The site on this PadR family transcriptional regulator posed a mixed chemical problem. Aromatic rings and a proline offered nonpolar surface to cover, but they lay among polar backbone groups and both acidic and basic side chains, which are costly to bury without a partner. The starting binder was a helical miniprotein of 92 residues. All structures and binding outcomes here were computed, not measured.

Target sequence: MHRAVVAKVVQLSRLESHVLALVRKWQPTTAYFVRKSLADTMATNVSDSPGSVYPAIERLKAQGLLTAEATARGKRASEHLTCTKAGEEAVQHWLMLVSPAETLPEDPWRTKIRFADLMSKADLKTWLLDLRQVVKQTAAQLDELQPEDTDTLQSLELEHARLSNAARAAWINAAMASLVE

Starting binder: SAAEMRRRVRRLLKELLRRRREGDMDRDVLHMLAEQLLLFAEQVDTDDPEFQRIKRRIERLLDRIEDGEGTVAALFRELRRIMEAFIEWLGR

Predicted complex (target, then binder):
């Protein structure tokens, strides 16, 4: 907790915060809906696996941030999730938080370039060409996504992804020019 | 409130249309979205016969999906129609 004056502010992982916000947005909802929503192609920083998502839900319930009601319908049982008042407050806090950790987020490509002198020039060139191909493929995938005309938030999410991918493309070209060509 | 629920169902309809457009539509996704729609419908406290017919359509759609009946295209069209009817009912 960075500089908290309120003693009861809950510390949540990135996955826990995302899960809690999805429940707040869609409540009442199911754990499966939450997991599937995390699997969206633009969600890049959190795990959507059952081995990560369901324990995160259980931790949020244990912290008093979610409630769950068990039901059965047709051939399977399910849990219906709703935020508690404390859960709603935690989501609001998380949304408003601007922290130093968000300033320059981790990029594994940026991390790896620190060690490029451990690669032969041939291997470095191969690696940079592979990264360029990834960026081209990502740009094509992003071009296939079509937000609803009136969905401003989806459009902003997609534009952020496009700009981030374009920045990586420019960086790769600079690295090629500096280190290979 | 009815206005809040209308916004929630419109949001779910946007999600349905987005997944269809992006090619992320199969029976599991349709089941998930239909189940979510039923959860919203169960929060509406009314005896209105028209709304009870909407709830029954959701329940029948879930049964079809679970029983392996209907094509993805047909199930998608019915789910879309139910969401639109629900939104319209909420706007009265």
């Amino acid at each position: 907790m960075h500089r908290a004056v309120v003693a009861k502010v809950v510390q949540l992982s990135r996955l826990e915060s995302h899960v809690l916000a999805l429940v707040r947005k869609w409540q009442p909802t199911t754990a499966y809906f939450v997991r599937k929503s995390l699997a969206d192609t633009m969600a890049t920083n959190v795990s959507d696996s059952p081995g990560s998502v369901y324990p995160a839900i259980e931790r949020l319930k244990a912290q008093g941030l979610l409630t769950a009601e068990a039901t059965a319908r047709g051939k399977r049982a399910s849990e219906h999730l709703t935020c508690t008042k404390a859960g709603e407050e935690a989501v609001q806090h998380w949304l408003m938080l601007v922290s130093p950790a968000e300033t320059l987020p981790e990029d594994p490509w940026r991390t790896k370039i620190r060690f490029a002198d451990l690669m032969s020039k041939a291997d470095l060139k191969t690696w940079l060409l592979d990264l360029r191909q990834v960026v081209k493929q990502t740009a094509a995938q992003l071009d296939e996504l079509q937000p609803e005309d009136t969905d401003t938030l989806q459009s902003l999410e997609l534009e952020h992804a496009r700009l981030s991918n374009a920045a990586r493309a420019a960086w790769i070209n600079a690295a090629m020019a500096s280190l290979v060509e | 409130s009815a206005a809040e629920m209308r916004r929630r169902v419109r949001r779910l309809l946007k999600e349905l249309l987005r997944r269809r457009r992006e090619g992320d539509m199969d029976r599991d996704v349709l089941h998930m979205l239909a189940e979510q729609l039923l959860l919203f419908a169960e929060q509406v406290d009314t005896d209105d016969p028209e709304f009870q017919r909407i709830k029954r359509r959701i329940e029948r759609l879930l049964d079809r999906i679970e029983d392996g009946e209907g094509t993805v295209a047909a199930l998608f069209r019915e789910l879309r129609r139910i969401m639109e009817a629900f939104i319209e009912w909420l706007g009265r």

## Step 1: R21→S + V29→Y

Against the target, the R21→S + V29→Y variant was predicted to perform far worse than the starting design. Binder loop residue R21 had formed a salt bridge with target E148, while V29 in helix 2 had only grazed target K36. The variant could not be placed reliably, so the lost charge and the added bulk both remained possible causes. Neither mutation was kept.

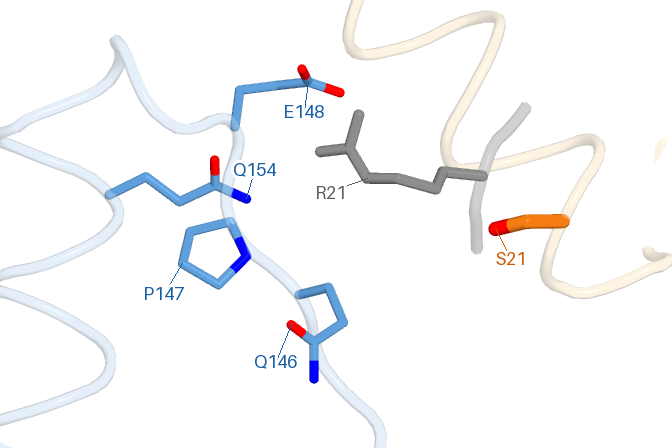
R21→S is shown with the old side chain in gray, the new one in orange, and target Q146, P147, E148 and Q154 in blue. Each close-up shows one of several predicted models, with close polar atoms joined by dashes; only those that persist from model to model count as bonds in the text.

## Step 2: L12→F + E22→R

As I read the prediction, L12→F + E22→R was a loss for binding. In binder helix 1, F12 lay against target W26 and F33, as leucine had. In the loop, R22 gave up glutamate's packing on target L145 and only brushed target A39, D40 and T41. Binder R11 also lost its hydrogen bond to the backbone of target K25. The starting design stayed.

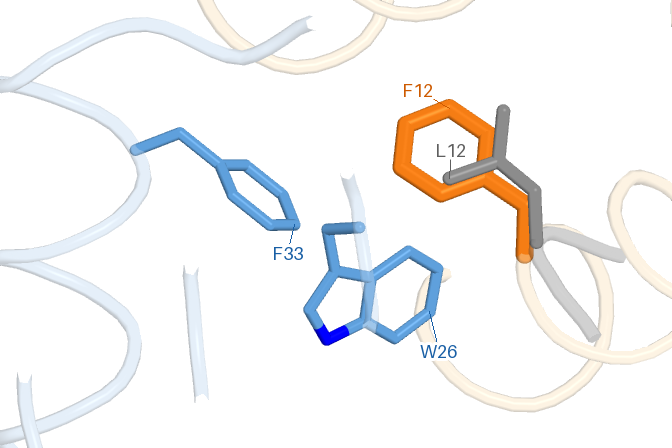
L12→F is shown beside target W26 and F33.

## Step 3: L12→N + K14→R + L38→I + Q43→M

Were the binder to take on L12→N + K14→R + L38→I + Q43→M, the expected result would be a large loss of binding. Binder L12 had covered target W26 and F33, and binder Q43 had rested on target P28; the other two positions were peripheral. No dependable pose emerged. A polar asparagine facing two aromatic rings was a plausible but unisolated cause, and the set was dropped.

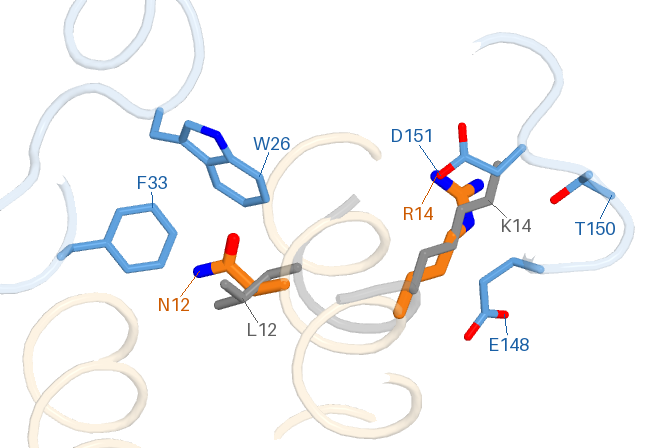
L12→N + K14→R is shown with target W26, F33, E148, T150 and D151.

## Step 4: L17→H + V29→Q

L17→H + V29→Q left predicted binding to the target about unchanged. Binder H17 in helix 1 picked up a glancing contact with target E148, while binder Q29 lost one with target K36. Both positions appeared to contribute little, and neither mutation was carried forward.

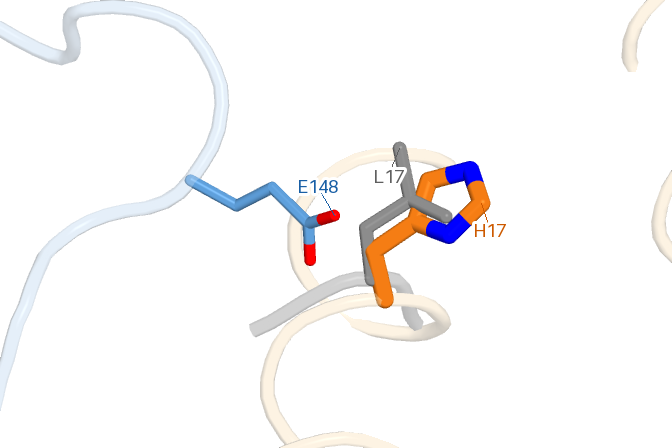
L17→H is shown near target E148.

## Step 5: F40→Y + E59→V

Modelled binding with F40→Y + E59→V improved. In binder helix 2, F40 had packed against target W26; Y40 instead hydrogen-bonded to that residue's backbone and lay on target P28. In helix 3, V59 lost the backbone hydrogen bond that glutamate had made to target R73. Tyrosine seemed the likelier contributor, since it can cover nonpolar surface while satisfying a backbone group, but it was not tested alone. This became the best design so far.

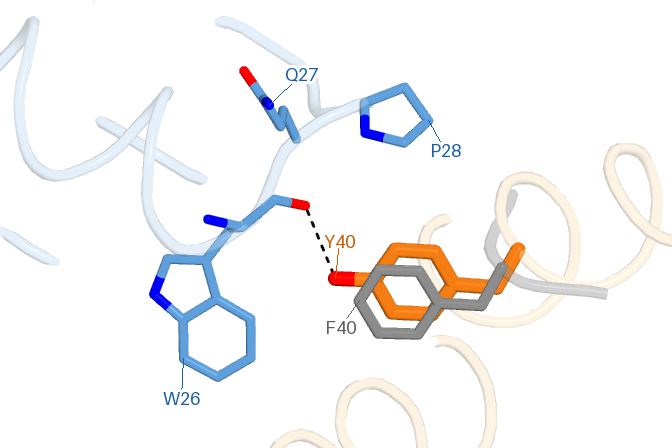
F40→Y is shown with target W26, Q27 and P28.

## Step 6: R21→Y + E22→L + Q43→F + V59→E

The R21→Y + E22→L + Q43→F + V59→E variant was predicted to perform better than the best design so far. The binder loop gave up contacts with target L145, Q146, E148 and Q154, and neither new loop residue found a steady partner. However, replacing binder E22 removed a negative charge close to target D40. Binder F43 kept the contact with target P28, now offering an aromatic face to the proline ring, and the restored E59 just reached target R73. Less repulsion and better packing may have outweighed the losses. All four mutations were kept.

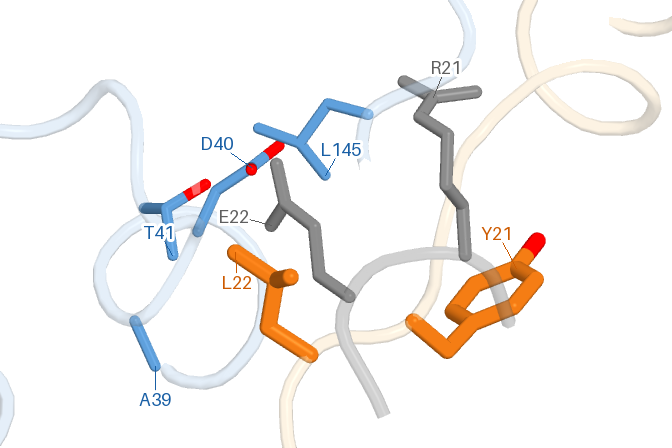
R21→Y + E22→L is shown near target A39, D40, T41 and L145, with the old binder laid onto the new pose.

## Step 7: M32→A + L33→W

I read M32→A + L33→W as a predicted gain for binding. In binder helix 2, M32 had touched target Y32, F33 and K36. Alanine retained target Y32 and K36, while binder W33 took over target F33 from a position that had made no steady contact. The smaller residue may have made room for its larger neighbour. Binder R19 also gained a salt bridge with target E157, and binder L22 reached target L145. The pair was carried forward.

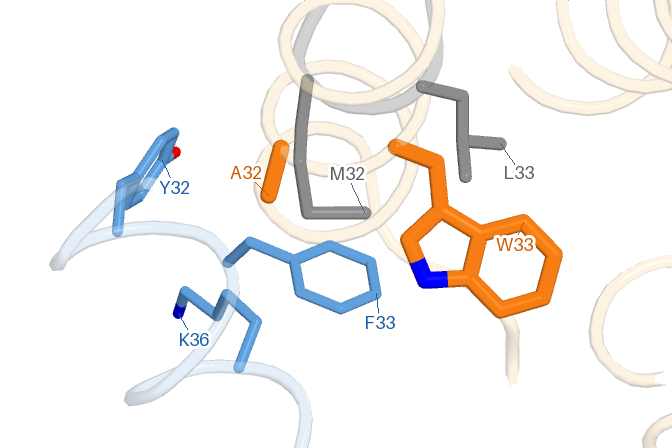
M32→A + L33→W is shown against target Y32, F33 and K36.

## Step 8: L22→E + D24→N + V29→I + L62→I

Taking on L22→E + D24→N + V29→I + L62→I resulted in a computed loss of binding. Binder L22 had packed on target M42 and L145; glutamate kept only the latter and again sat near the like charge of target D40. Binder I62 lost leucine's contact with target R76, the other two positions were marginal, and the pose shifted. Renewed repulsion was one reasonable explanation. The set was discarded.

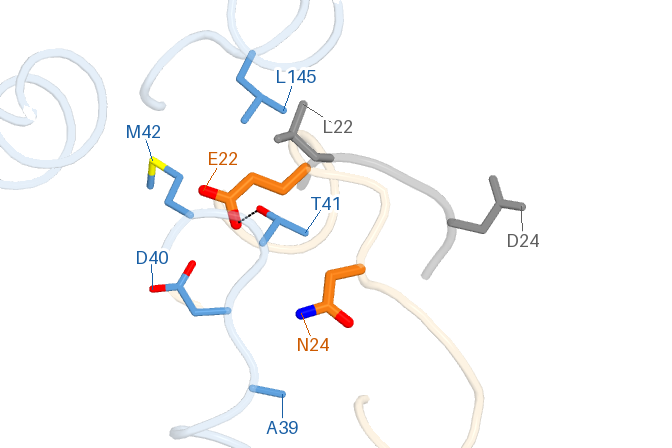
L22→E + D24→N is shown near target D40, M42 and L145, with the old binder laid onto the new pose.

## Step 9: A32→H + E42→D

A32→H + E42→D greatly weakened predicted binding to the target. Binder H32 kept target Y32 but lost target K36, and the bridge from binder R19 to target E157 disappeared. Binder D42, also in helix 2, stayed on target R73 and added a salt bridge to it. I suspected that a rigid histidine ring fitted poorly beside binder W33, although flexible methionine had fitted before the tryptophan arrived. Neither mutation was kept.

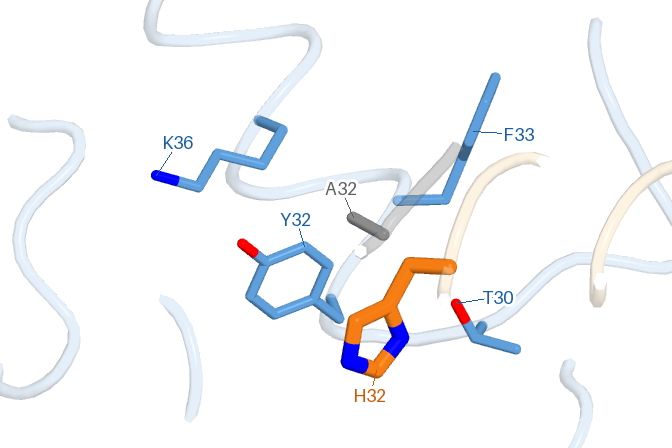
A32→H is shown with target T30, Y32, F33 and K36.

## Step 10: L12→M + L39→Y + Y40→A + L62→Q

Computed binding with L12→M + L39→Y + Y40→A + L62→Q worsened. Binder A40 lost both the hydrogen bond to target W26 and the packing on target P28. Binder M12 kept target W26 but not K25, and binder Q62 left target R76. In helix 2, Y39 added target T30 to leucine's contacts, apparently too little to compensate. The step 7 design stayed.

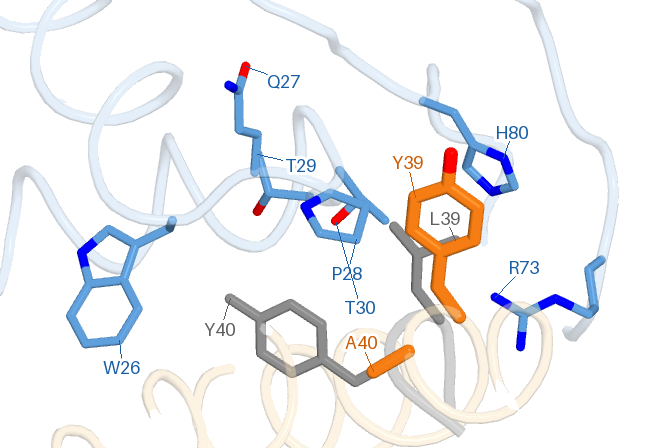
L39→Y + Y40→A is shown with target W26, P28, T29, T30 and H80.

## Step 11: Y21→R + E42→D

In the prediction, the Y21→R + E42→D variant performed on par with the best design so far. Binder R21 turned tyrosine's packing on target D40 into a salt bridge, but binder R18 lost its bridge to target D149, perhaps an even trade. Binder D42 still lay against target R73, and its tolerance here pointed toward histidine as the problem in step 9. The pair was not adopted.

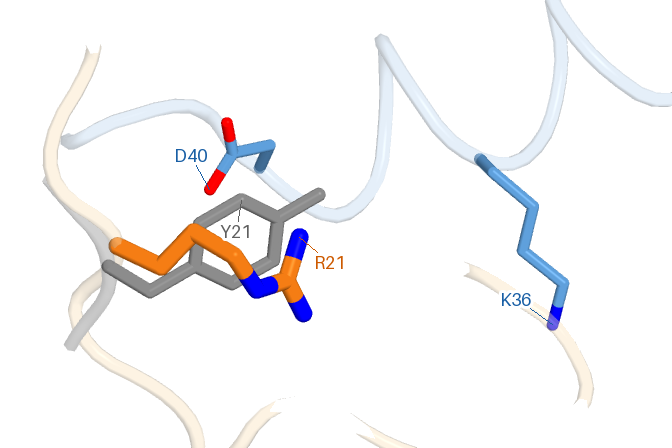
Y21→R is shown beside target K36 and D40.

## Step 12: R8→I + D28→N

To my eye, R8→I + D28→N was a non-event for modelled binding. In binder helix 1, I8 exchanged arginine's hydrogen bonds to the backbone of target K25 and Q27 for packing on target W26. In helix 2, N28 lost aspartate's salt bridge to target K36 and kept only its backbone hydrogen bond to target Y32. The pose shifted, and new helix 1 packing on target W26 and F33 may have offset the losses. Neither mutation was retained.

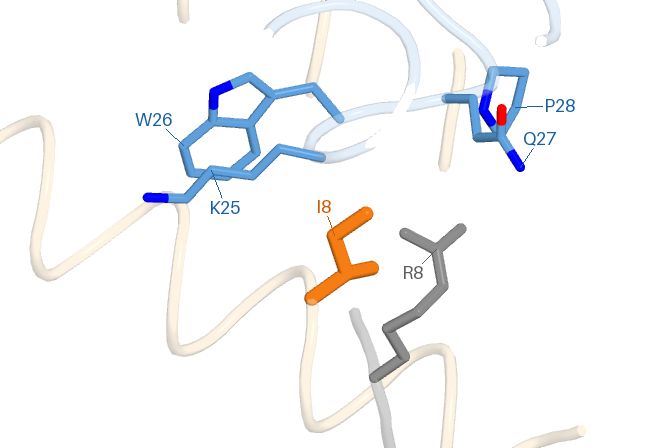
R8→I is shown with target K25, W26, Q27 and P28.

## Step 13: E15→D + L16→D + D28→T + D63→E

Were the binder to adopt E15→D + L16→D + D28→T + D63→E, the predicted result would be a loss of binding. In helix 1, D15 lost the salt bridge to target K25, and D16 lost leucine's packing on target W26 and F33. Binder T28 held target K36 by a hydrogen bond instead of a salt bridge, and binder E63 bridged target K75 but no longer R76. Placing a charge opposite the aromatic patch was probably costly, though its share was unclear. The set was dropped.

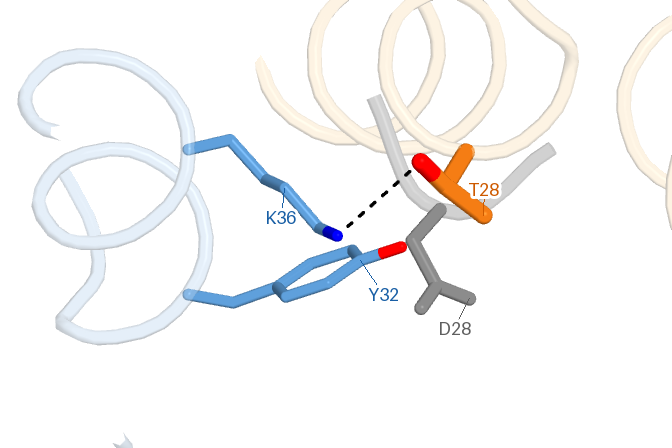
D28→T is shown beside target Y32 and K36.

## Step 14: W33→M + L39→R

W33→M + L39→R weakened computed binding to the target. Binder M33 scarcely reached target F33, which tryptophan had covered. Binder R39 traded leucine's packing on target P28, T29 and H80 for contact with target T30 and a hydrogen bond to target S78. The polar gain seemed not to repay the lost packing, and neither mutation was kept.

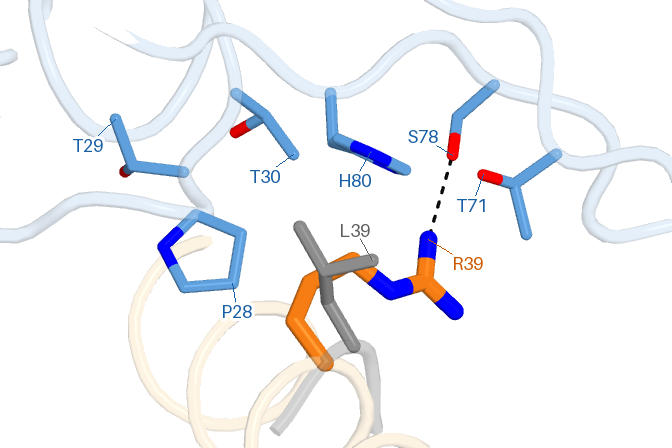
L39→R is shown with target P28, T29, T30, S78 and H80.

## Step 15: L22→A + D63→P

Predicted binding with L22→A + D63→P worsened. Binder A22 lost target M42 and only skimmed target L145. Binder P63 gave up salt bridges to target K75 and R76 and, lacking a backbone NH, may have distorted helix 3. The pose shifted, and the pair was discarded.

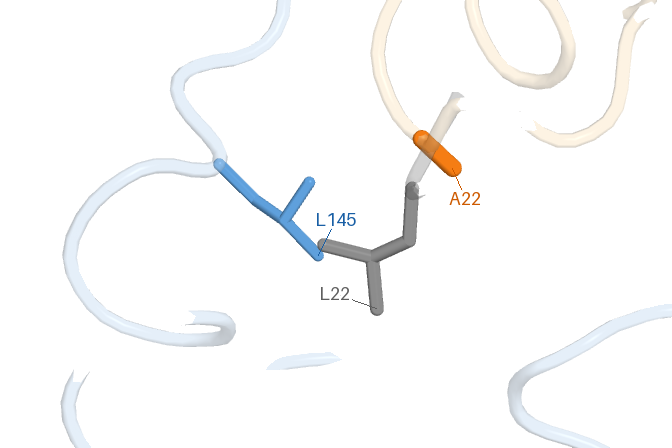
L22→A is shown near target L145, with the old binder laid onto the new pose.

## The final design

The best design overall came from step 7 and was predicted to bind far better than the start. It carried R21→Y + E22→L + M32→A + L33→W + F40→Y + Q43→F.

Final binder: SAAEMRRRVRRLLKELLRRRYLGDMDRDVLHAWAEQLLLYAEFVDTDDPEFQRIKRRIERLLDRIEDGEGTVAALFRELRRIMEAFIEWLGR

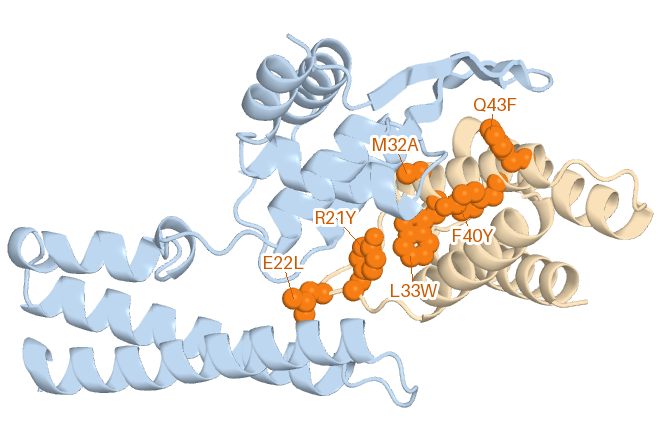
The final complex is shown with the target in pale blue, the binder in pale orange, and side chains that differ from the start as orange spheres.

## What this target wanted

The predictions favored nonpolar cover for target W26, P28 and F33, supplied by binder L12, L16, W33, L39 and F43, with a small alanine at binder position 32. Within that patch, binder Q36 and Y40 provided hydrogen bonds to the target backbone. Around it, the favored design placed binder L22 on target M42 and L145, binder R18 and R19 opposite target acids, and binder D63 and E66 opposite the basic K75 and R76 region of the target.

Because mutations came in groups, the warnings remained inferences. The predictions disfavored variants with polar residues at binder positions 12 or 16, a charged or very short side chain at 22, histidine at 32, arginine at 39, loss of the rings at 33 or 40, or proline at 63.